# An antibody Fv against Jiangella immunity protein 50

The starting design is an antibody Fv that sits against immunity protein 50 from Jiangella, mainly through CDR-H1, CDR-H3 and CDR-L2. All structures and binding outcomes here come from computational prediction, not measurement.

Target, possibly a single domain: MTPHSYAAFPSLHDVYLEDSWVLGVFPAEHEVTFRIEAVLTAAHPHYQPPKPGEQYCYALADLQIRSTAPIDHQLSGARPAVDRSGTSDLGNIDTFRPTGPSTWELRGDWGAVTVQHPHVDLALRGTTP

Starting design: VH: EVHLLESGGNLVQPGGSLRLSCAASGFSFSARIMSWVRQAPGKGLEWVSGVSGDGSTTDYADAVKGRFTITRDNSKNTLYLQMNSLRAEDTAIYYCAKLMSRRLTGPLSSWGQGTLVTVSS VL: DIQMTQSPSSLSASVGDRVTITCQASQDIDDNLAWYQQKPGKAPELRIYDASTLYTGVPSRFSGSGSGTDFTFTISSLQPEDIATYYCQQYDSLPLTFGPGTKVDIK

Structure prediction before any mutation:
Amino acid sequence: MTPHSYAAFPSLHDVYLEDSWVLGVFPAEHEVTFRIEAVLTAAHPHYQPPKPGEQYCYALADLQIRSTAPIDHQLSGARPAVDRSGTSDLGNIDTFRPTGPSTWELRGDWGAVTVQHPHVDLALRGTTP
Amino acid sequence: EVHLLESGGNLVQPGGSLRLSCAASGFSFSARIMSWVRQAPGKGLEWVSGVSGDGSTTDYADAVKGRFTITRDNSKNTLYLQMNSLRAEDTAIYYCAKLMSRRLTGPLSSWGQGTLVTVSS
Amino acid sequence: DIQMTQSPSSLSASVGDRVTITCQASQDIDDNLAWYQQKPGKAPELRIYDASTLYTGVPSRFSGSGSGTDFTFTISSLQPEDIATYYCQQYDSLPLTFGPGTKVDIK
């Protein structure tokens, strides 16, 4: 099995982005933040057995992608939406892969982001010491 | 890019059987709920069936319950529709579609080009 | 089952015209409504979801509004490539149901 390209980022070890659910996308010139329900694999330090009726261990997280170069966003329609009647699903991060020597691209139903020399962090939310 | 390609549409007689396939790429197939939607010639769109990402939850339109079975093979990134006891009113273009939602209810963000099923004696 | 109706069933308009299509649900569906464009001989394509949110890559001349039972789809300046049949679709509950479609032509 070929490892995921984004395994190159230490903060994404033991995370499956393709099966993670995007809840919001917050763009800025040098940063984009994806609020997600991240899928954690069993090797992840914060792993817990999946809740009844769920396929995976999901953890609410912010996926933060930063660059010193301006980030290219194609995010029309991909705004955070808290719908009082239910869900605001923006799909998954269908791909996160290199498209050039230092260039990475993320794609999904929420749009596309192209970033040079990305610095990638995953900050778990809702878990307090 | 998302790509959905249906196949298996054919001419069959009433009472016959047919199996449709949909090859998927460009997204995590196992994460996404999939549906079949049909369109009779010159008519509107009709939802046929949906299946959850892991295949554990299915639902069907009343017109096809008991006759059609939706399945998926996540190892092959392929969605299937087994159609039995076919009737003239099942004649349609059958589209494979990908949902945005993690529930069987949601918008259909990507569609294949369709495969034609003709049921005629 | 939730019944969806659309108005008008067809229309003709000139390039540059503002086009408005309405959709009504038989019960409250909140904002769980999508709009699809189907060009002749092609598969449908998602244009609007959650009643008013443009799907990625959709031109800004398309817009949607409404909640509850009454919804509107608008093309602010009709273009030749917008010749299609437009369908609304509710996804509040199963079975998913579509409106009967509105055929849009150029005069």

Binder residues are marked HC (heavy chain) or LC (light chain), and unmarked residues are the target's. Numbering is sequential along each chain.

CDR-H1 lies against the target's helical Glu18 and Asp19, while HC Arg32 forms salt bridges to Asp94 and Asp109. HC Lys98, HC Met100, HC Ser109 and LC Tyr55 also gather around Asp109, a loop residue. HC Arg102 rests on Trp21 and pairs with Glu37 and Asp89.

## Trial 1: HC Gly26Tyr and HC Ser30Arg

With HC Gly26Tyr and HC Ser30Arg, the modelled complex seems more tightly bound. Both lie in CDR-H1. HC Ser30 only grazes Asp19, whereas arginine forms a salt bridge with it, hydrogen-bonds to Tyr56 and contacts Met1. HC Tyr26 stays peripheral, much like the glycine. The new charge pair is the likelier cause, though it is not tested alone. Both substitutions enter the running best.

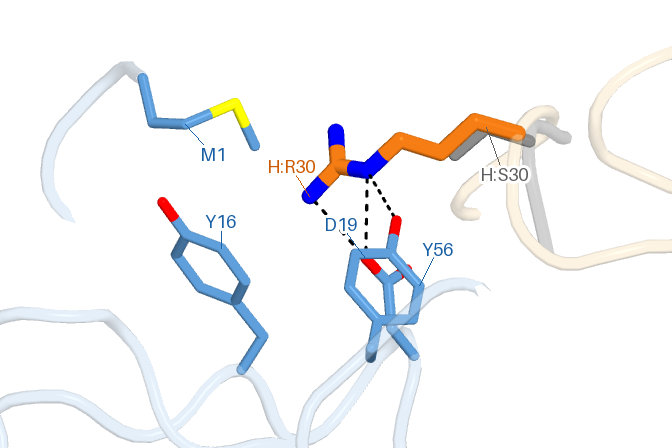
HC Ser30Arg with target Met1, Tyr16, Asp19 and Tyr56, showing the old side chain in gray, the new in orange and the target in blue. In every panel, a dashed line is a polar contact in that particular model; the text goes by what most predictions agree on, which may be fewer bonds.

## Trial 2: HC Ser28Thr and HC Ser101Gly

HC Ser28Thr with HC Ser101Gly appears detrimental to predicted binding. In CDR-H1, threonine loses the serine's hydrogen bond to Asp19 and its close fit against Glu18. In CDR-H3, glycine gives up a hydrogen bond to Asp89. Either loss could matter, and the pair is dropped.

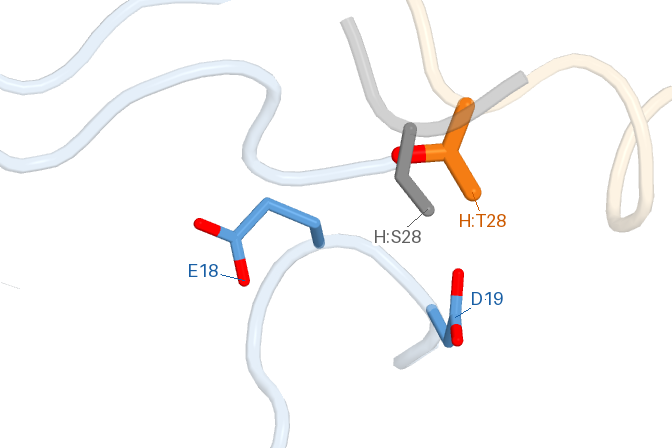
HC Ser28Thr with target Glu18 and Asp19.

## Trial 3: LC Thr53Ala and LC Tyr55Asn

When you put LC Thr53Ala and LC Tyr55Asn into CDR-L2, predicted affinity falls. Alanine keeps the contact with Gly77, but the shorter asparagine loses the tyrosine's hydrogen bond and packing at Asp109. A new hydrogen bond from LC Tyr49 to Ser76 apparently does not compensate. Neither substitution is kept.

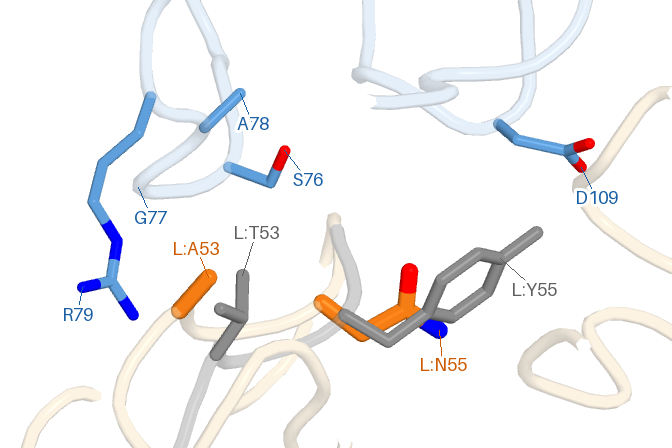
LC Tyr55Asn and LC Thr53Ala with target Ser76, Gly77, Ala78, Arg79 and Asp109.

## Trial 4: HC Arg30Ser and LC Tyr55His

Bottom line on HC Arg30Ser with LC Tyr55His: much poorer predicted binding. The variant cannot be placed reliably on the target. It removes the arginine paired with Asp19 and the hydroxyl bonded to Asp109. The starting design docks with HC Ser30, so that reversion alone seems an incomplete explanation. Both are discarded.

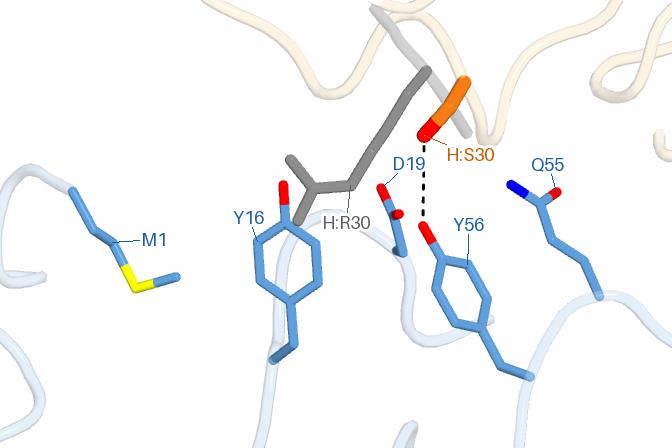
HC Arg30Ser with target Met1, Tyr16, Asp19, Gln55 and Tyr56.

## Trial 5: HC Lys98Arg

HC Lys98Arg renders the binder far more potent at binding in the prediction. At the base of CDR-H3, lysine pairs only with Asp109, while arginine bridges both Asp94 and Asp109. Its broad guanidinium group probably suits these neighbouring carboxylates better than a compact amine does. Among other shifts, HC Glu1 gains a salt bridge to Arg107, and HC Arg32 trades packing at Asn92 for Trp21. This becomes the running best.

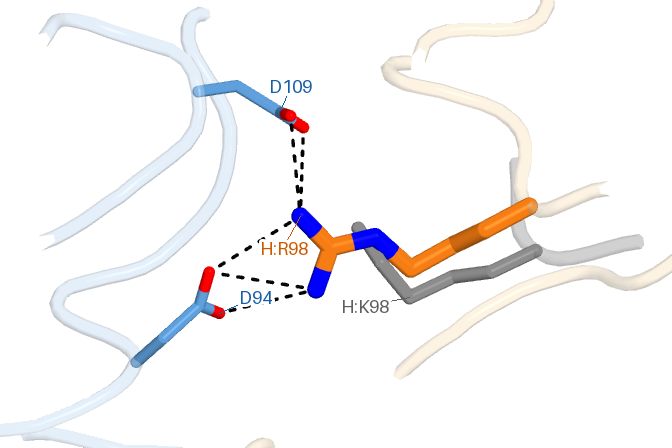
HC Lys98Arg with target Asp94 and Asp109.

## Trial 6: HC Met100Lys

Predicted binding verdict, HC Met100Lys in the binder: greatly worsened. Methionine lies against Leu90 and Asp109, and with lysine no dependable pose emerges. Despite the nearby acid, this CDR-H3 site may be too enclosed for a charge, or too close to the binder's own arginines. Methionine stays.

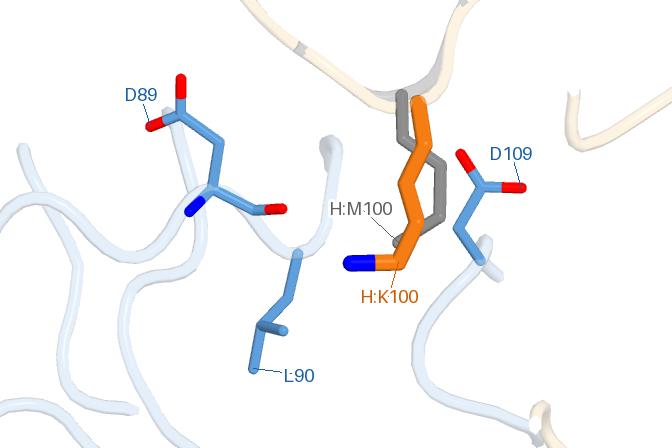
HC Met100Lys laid onto the earlier pose, with target Asp89, Leu90 and Asp109.

## Trial 7: HC Ser28Tyr and HC Ser101Asn

With HC Ser28Tyr and HC Ser101Asn, the modelled complex seems more loosely bound. Tyrosine leans on Pro3 and Glu18 but forfeits the hydrogen bond to Asp19. HC Ala31 also loses contact with Asp19, although HC Arg30 gains a salt bridge to Glu18. HC position 101 only brushes the target before and after, so suspicion falls on the bulky tyrosine. The pair is dropped.

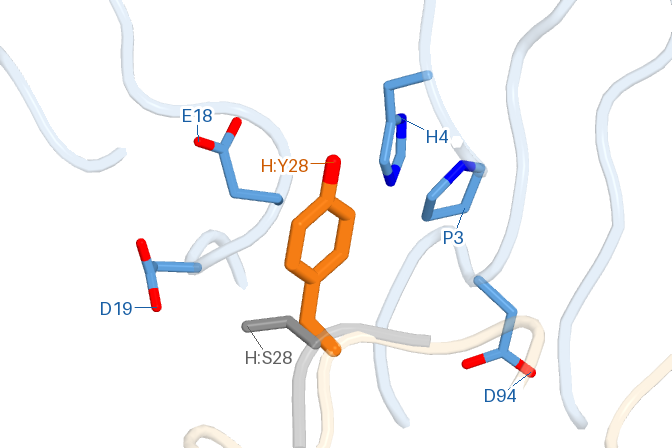
HC Ser28Tyr with target Pro3, His4, Glu18, Asp19 and Asp94.

## Trial 8: HC Ala31Val

HC Ala31Val appears inconsequential for predicted binding. The larger CDR-H1 side chain keeps its contact with Asp19 and reaches Trp21, while HC Arg102 loses packing against Asp89. Valine evidently fits, but with no net gain it is not adopted.

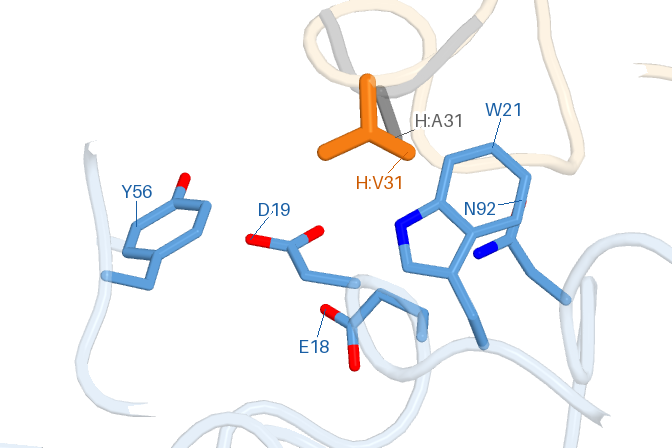
HC Ala31Val with target Glu18, Asp19, Trp21, Tyr56 and Asn92.

## Trial 9: HC Ala31Val and LC Tyr55Phe

When you put HC Ala31Val and LC Tyr55Phe into the binder, predicted affinity holds. Valine again reaches Trp21. Phenylalanine still lies against Asp109 but cannot hydrogen-bond to it, and LC Thr53 slips away from Gly77 and Ala78. Since valine alone is neutral, the tyrosine hydroxyl seems dispensable here. The running best is unchanged.

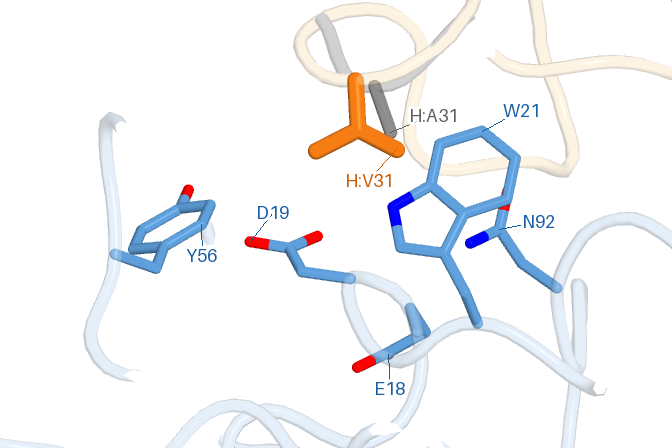
HC Ala31Val with target Glu18, Asp19, Trp21, Tyr56 and Asn92.

## Trial 10: HC Ser28Asp, HC Ala31Gly, HC Ser101Arg and HC Ser110Ala

Bottom line on HC Ser28Asp, HC Ala31Gly, HC Ser101Arg and HC Ser110Ala: much poorer predicted binding. HC Asp28 hydrogen-bonds to Tyr16 but sets a negative charge beside Asp19. Glycine loosens the fit against Asp19, and alanine loses a faint contact with Asp109. HC Arg101 does gain a hydrogen bond to the Asp89 backbone. Charge repulsion is a plausible cause, though not isolated. None is kept.

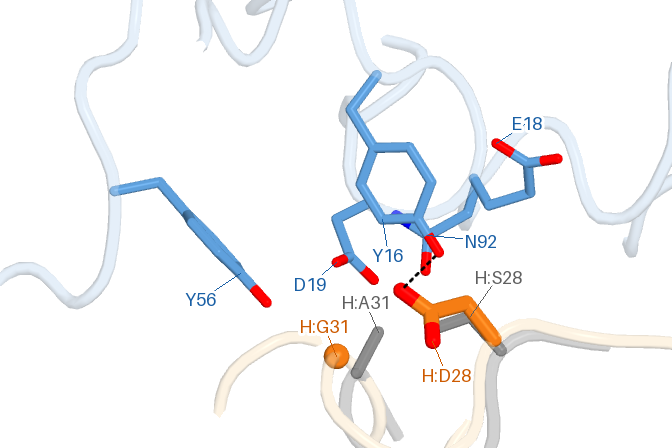
HC Ser28Asp and HC Ala31Gly with target Tyr16, Glu18, Asp19, Tyr56 and Asn92.

## Trial 11: HC Phe27Asn

HC Phe27Asn renders the binder less potent at binding in the prediction. Phenylalanine rests against Asp94, whereas asparagine contacts Glu18. HC Ser28 switches its hydrogen bond from Asp19 to Asp94, and HC Arg32 loses its salt bridge to Asp94. The ring probably holds CDR-H1 in register, and it stays.

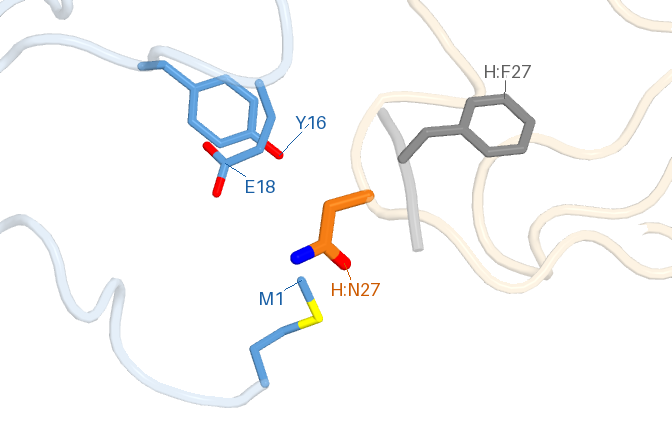
HC Phe27Asn, with the old binder laid onto the new pose, beside target Met1, Tyr16 and Glu18.

## Trial 12: HC Tyr26Asn and LC Tyr55Asn

Predicted binding verdict, HC Tyr26Asn and LC Tyr55Asn in the binder: steady. HC position 26 remains at the fringe near Asp94 and Thr95. LC Asn55 gives up the close hold on Asp109, as in trial 3, yet with no evident cost. The contacts do not explain the difference, though the partner substitution differs and HC Arg98 is now present. The pair is not adopted.

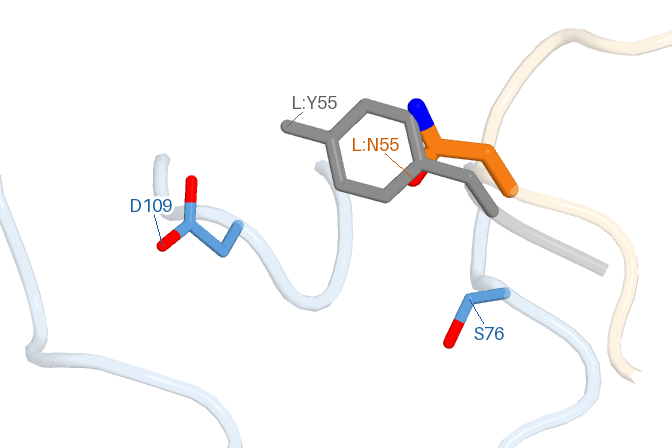
LC Tyr55Asn with target Ser76 and Asp109.

## Trial 13: HC Ala31Val, HC Ser101His, HC Arg103Ala and LC Leu54Glu

With HC Ala31Val, HC Ser101His, HC Arg103Ala and LC Leu54Glu, the modelled complex seems more tightly bound. Valine adds its Trp21 contact. Histidine settles against Asp89 and hydrogen-bonds to its backbone, where serine only grazes it. HC position 103 makes no lasting contact either way, and LC Glu54 preserves a backbone hydrogen bond to Gly77.

Meanwhile, HC Met100 loses Leu90, and HC Arg102 loses its salt bridge and packing with Asp89. Histidine is a plausible contributor, but no substitution can be credited alone. All four enter the running best.

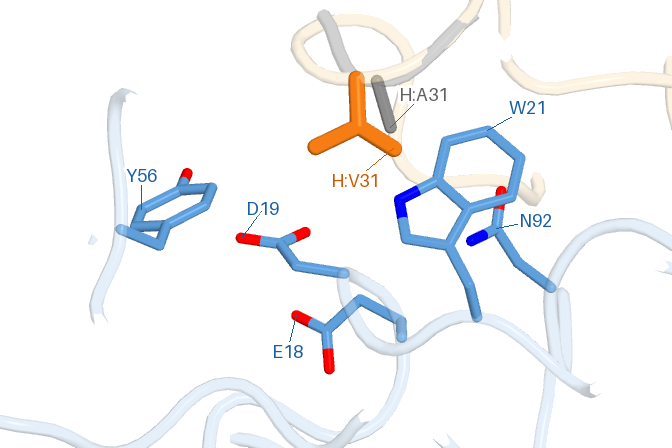
HC Ala31Val with target Glu18, Asp19, Trp21, Tyr56 and Asn92.

## Trial 14: HC Arg32Tyr

HC Arg32Tyr appears severely detrimental to predicted binding. This CDR-H1 arginine hydrogen-bonds to Asn92 and pairs with Asp94 and Asp109. A neutral ring cannot replace those salt bridges, which likely explains why the variant has no reliable placement. Arginine stays.

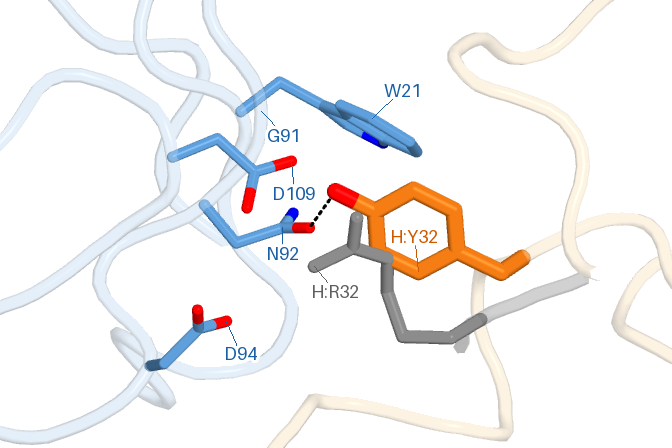
HC Arg32Tyr with target Trp21, Gly91, Asn92, Asp94 and Asp109.

## Trial 15: HC Arg102Leu and HC Ser110Thr

When you put HC Arg102Leu and HC Ser110Thr into CDR-H3, predicted affinity falls sharply, and the pose becomes uncertain. The arginine lies against Trp21 and Tyr58 and pairs with Glu37, whereas leucine lacks both its reach and its charge. HC Ser110 only skims Asp109, making the lost arginine the likelier cause. Both are discarded.

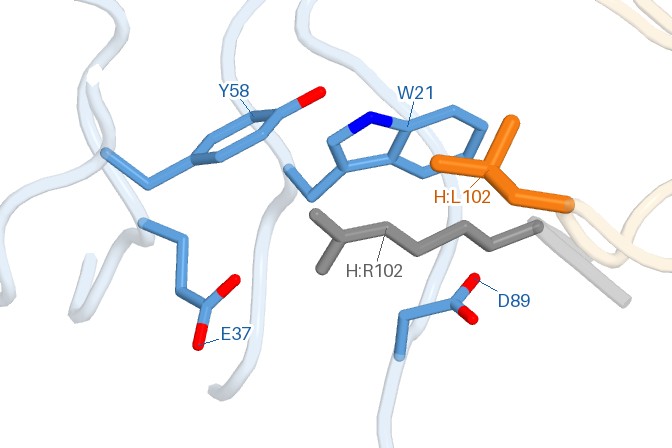
HC Arg102Leu laid onto the earlier pose, with target Trp21, Glu37, Tyr58 and Asp89.

## Trial 16: HC Arg98Gln

Bottom line on HC Arg98Gln: much poorer predicted binding, with no trustworthy pose. Glutamine can donate hydrogen bonds but cannot form salt bridges with Asp94 and Asp109. Together with the lysine comparison, this suggests that both charge and shape matter here. Arginine stays.

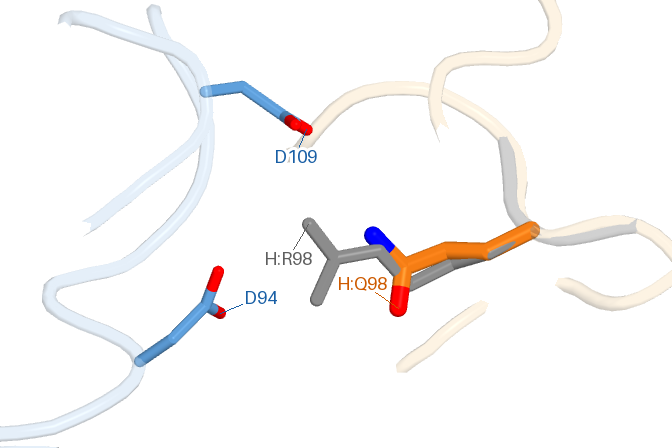
HC Arg98Gln laid onto the earlier pose, with target Asp94 and Asp109.

## The overall best design

The best design comes from trial 13. It carries HC Gly26Tyr, HC Ser30Arg, HC Ala31Val, HC Lys98Arg, HC Ser101His, HC Arg103Ala and LC Leu54Glu. Its interface is modelled with confidence, and its predicted binding is far better than at the start.

Final design: VH: EVHLLESGGNLVQPGGSLRLSCAASYFSFRVRIMSWVRQAPGKGLEWVSGVSGDGSTTDYADAVKGRFTITRDNSKNTLYLQMNSLRAEDTAIYYCARLMHRALTGPLSSWGQGTLVTVSS VL: DIQMTQSPSSLSASVGDRVTITCQASQDIDDNLAWYQQKPGKAPELRIYDASTEYTGVPSRFSGSGSGTDFTFTISSLQPEDIATYYCQQYDSLPLTFGPGTKVDIK

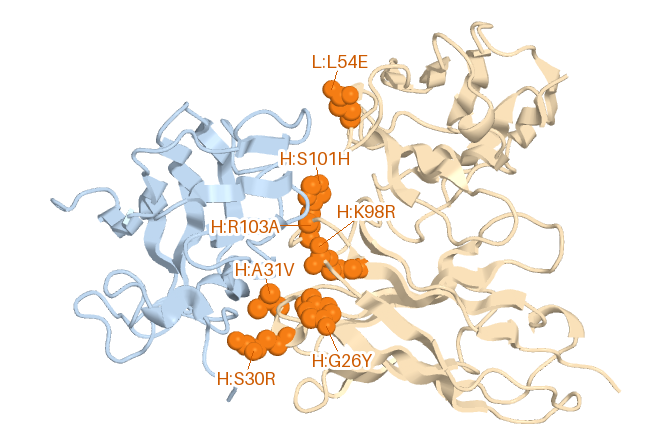
The final complex, with the target in pale blue, the binder in pale orange and side chains that differ from the start as orange spheres.

## What this target wants from a binder

The predictions favor well-placed arginines against an acidic surface. The clearest cases are HC Arg32 and HC Arg98, which share Asp94 and Asp109. Evidence from paired substitutions also supports HC Arg102 at Glu37, Trp21 and Tyr58, and HC Arg30 at Glu18 and Asp19.

Around these, the predictions favor an aromatic ring at HC 27, a small hydrogen-bonding serine at HC 28 and uncharged methionine at HC 100. Alanine or valine suits HC 31, and histidine at HC 101 fits against Asp89. HC 26 and LC 55 look more permissive, though results at LC 55 depend on context.

The modelled results argue against neutralizing the interface arginines, placing an acid or a bulky ring at HC 28, and assuming that any added positive charge helps, as lysine at HC 100 illustrates.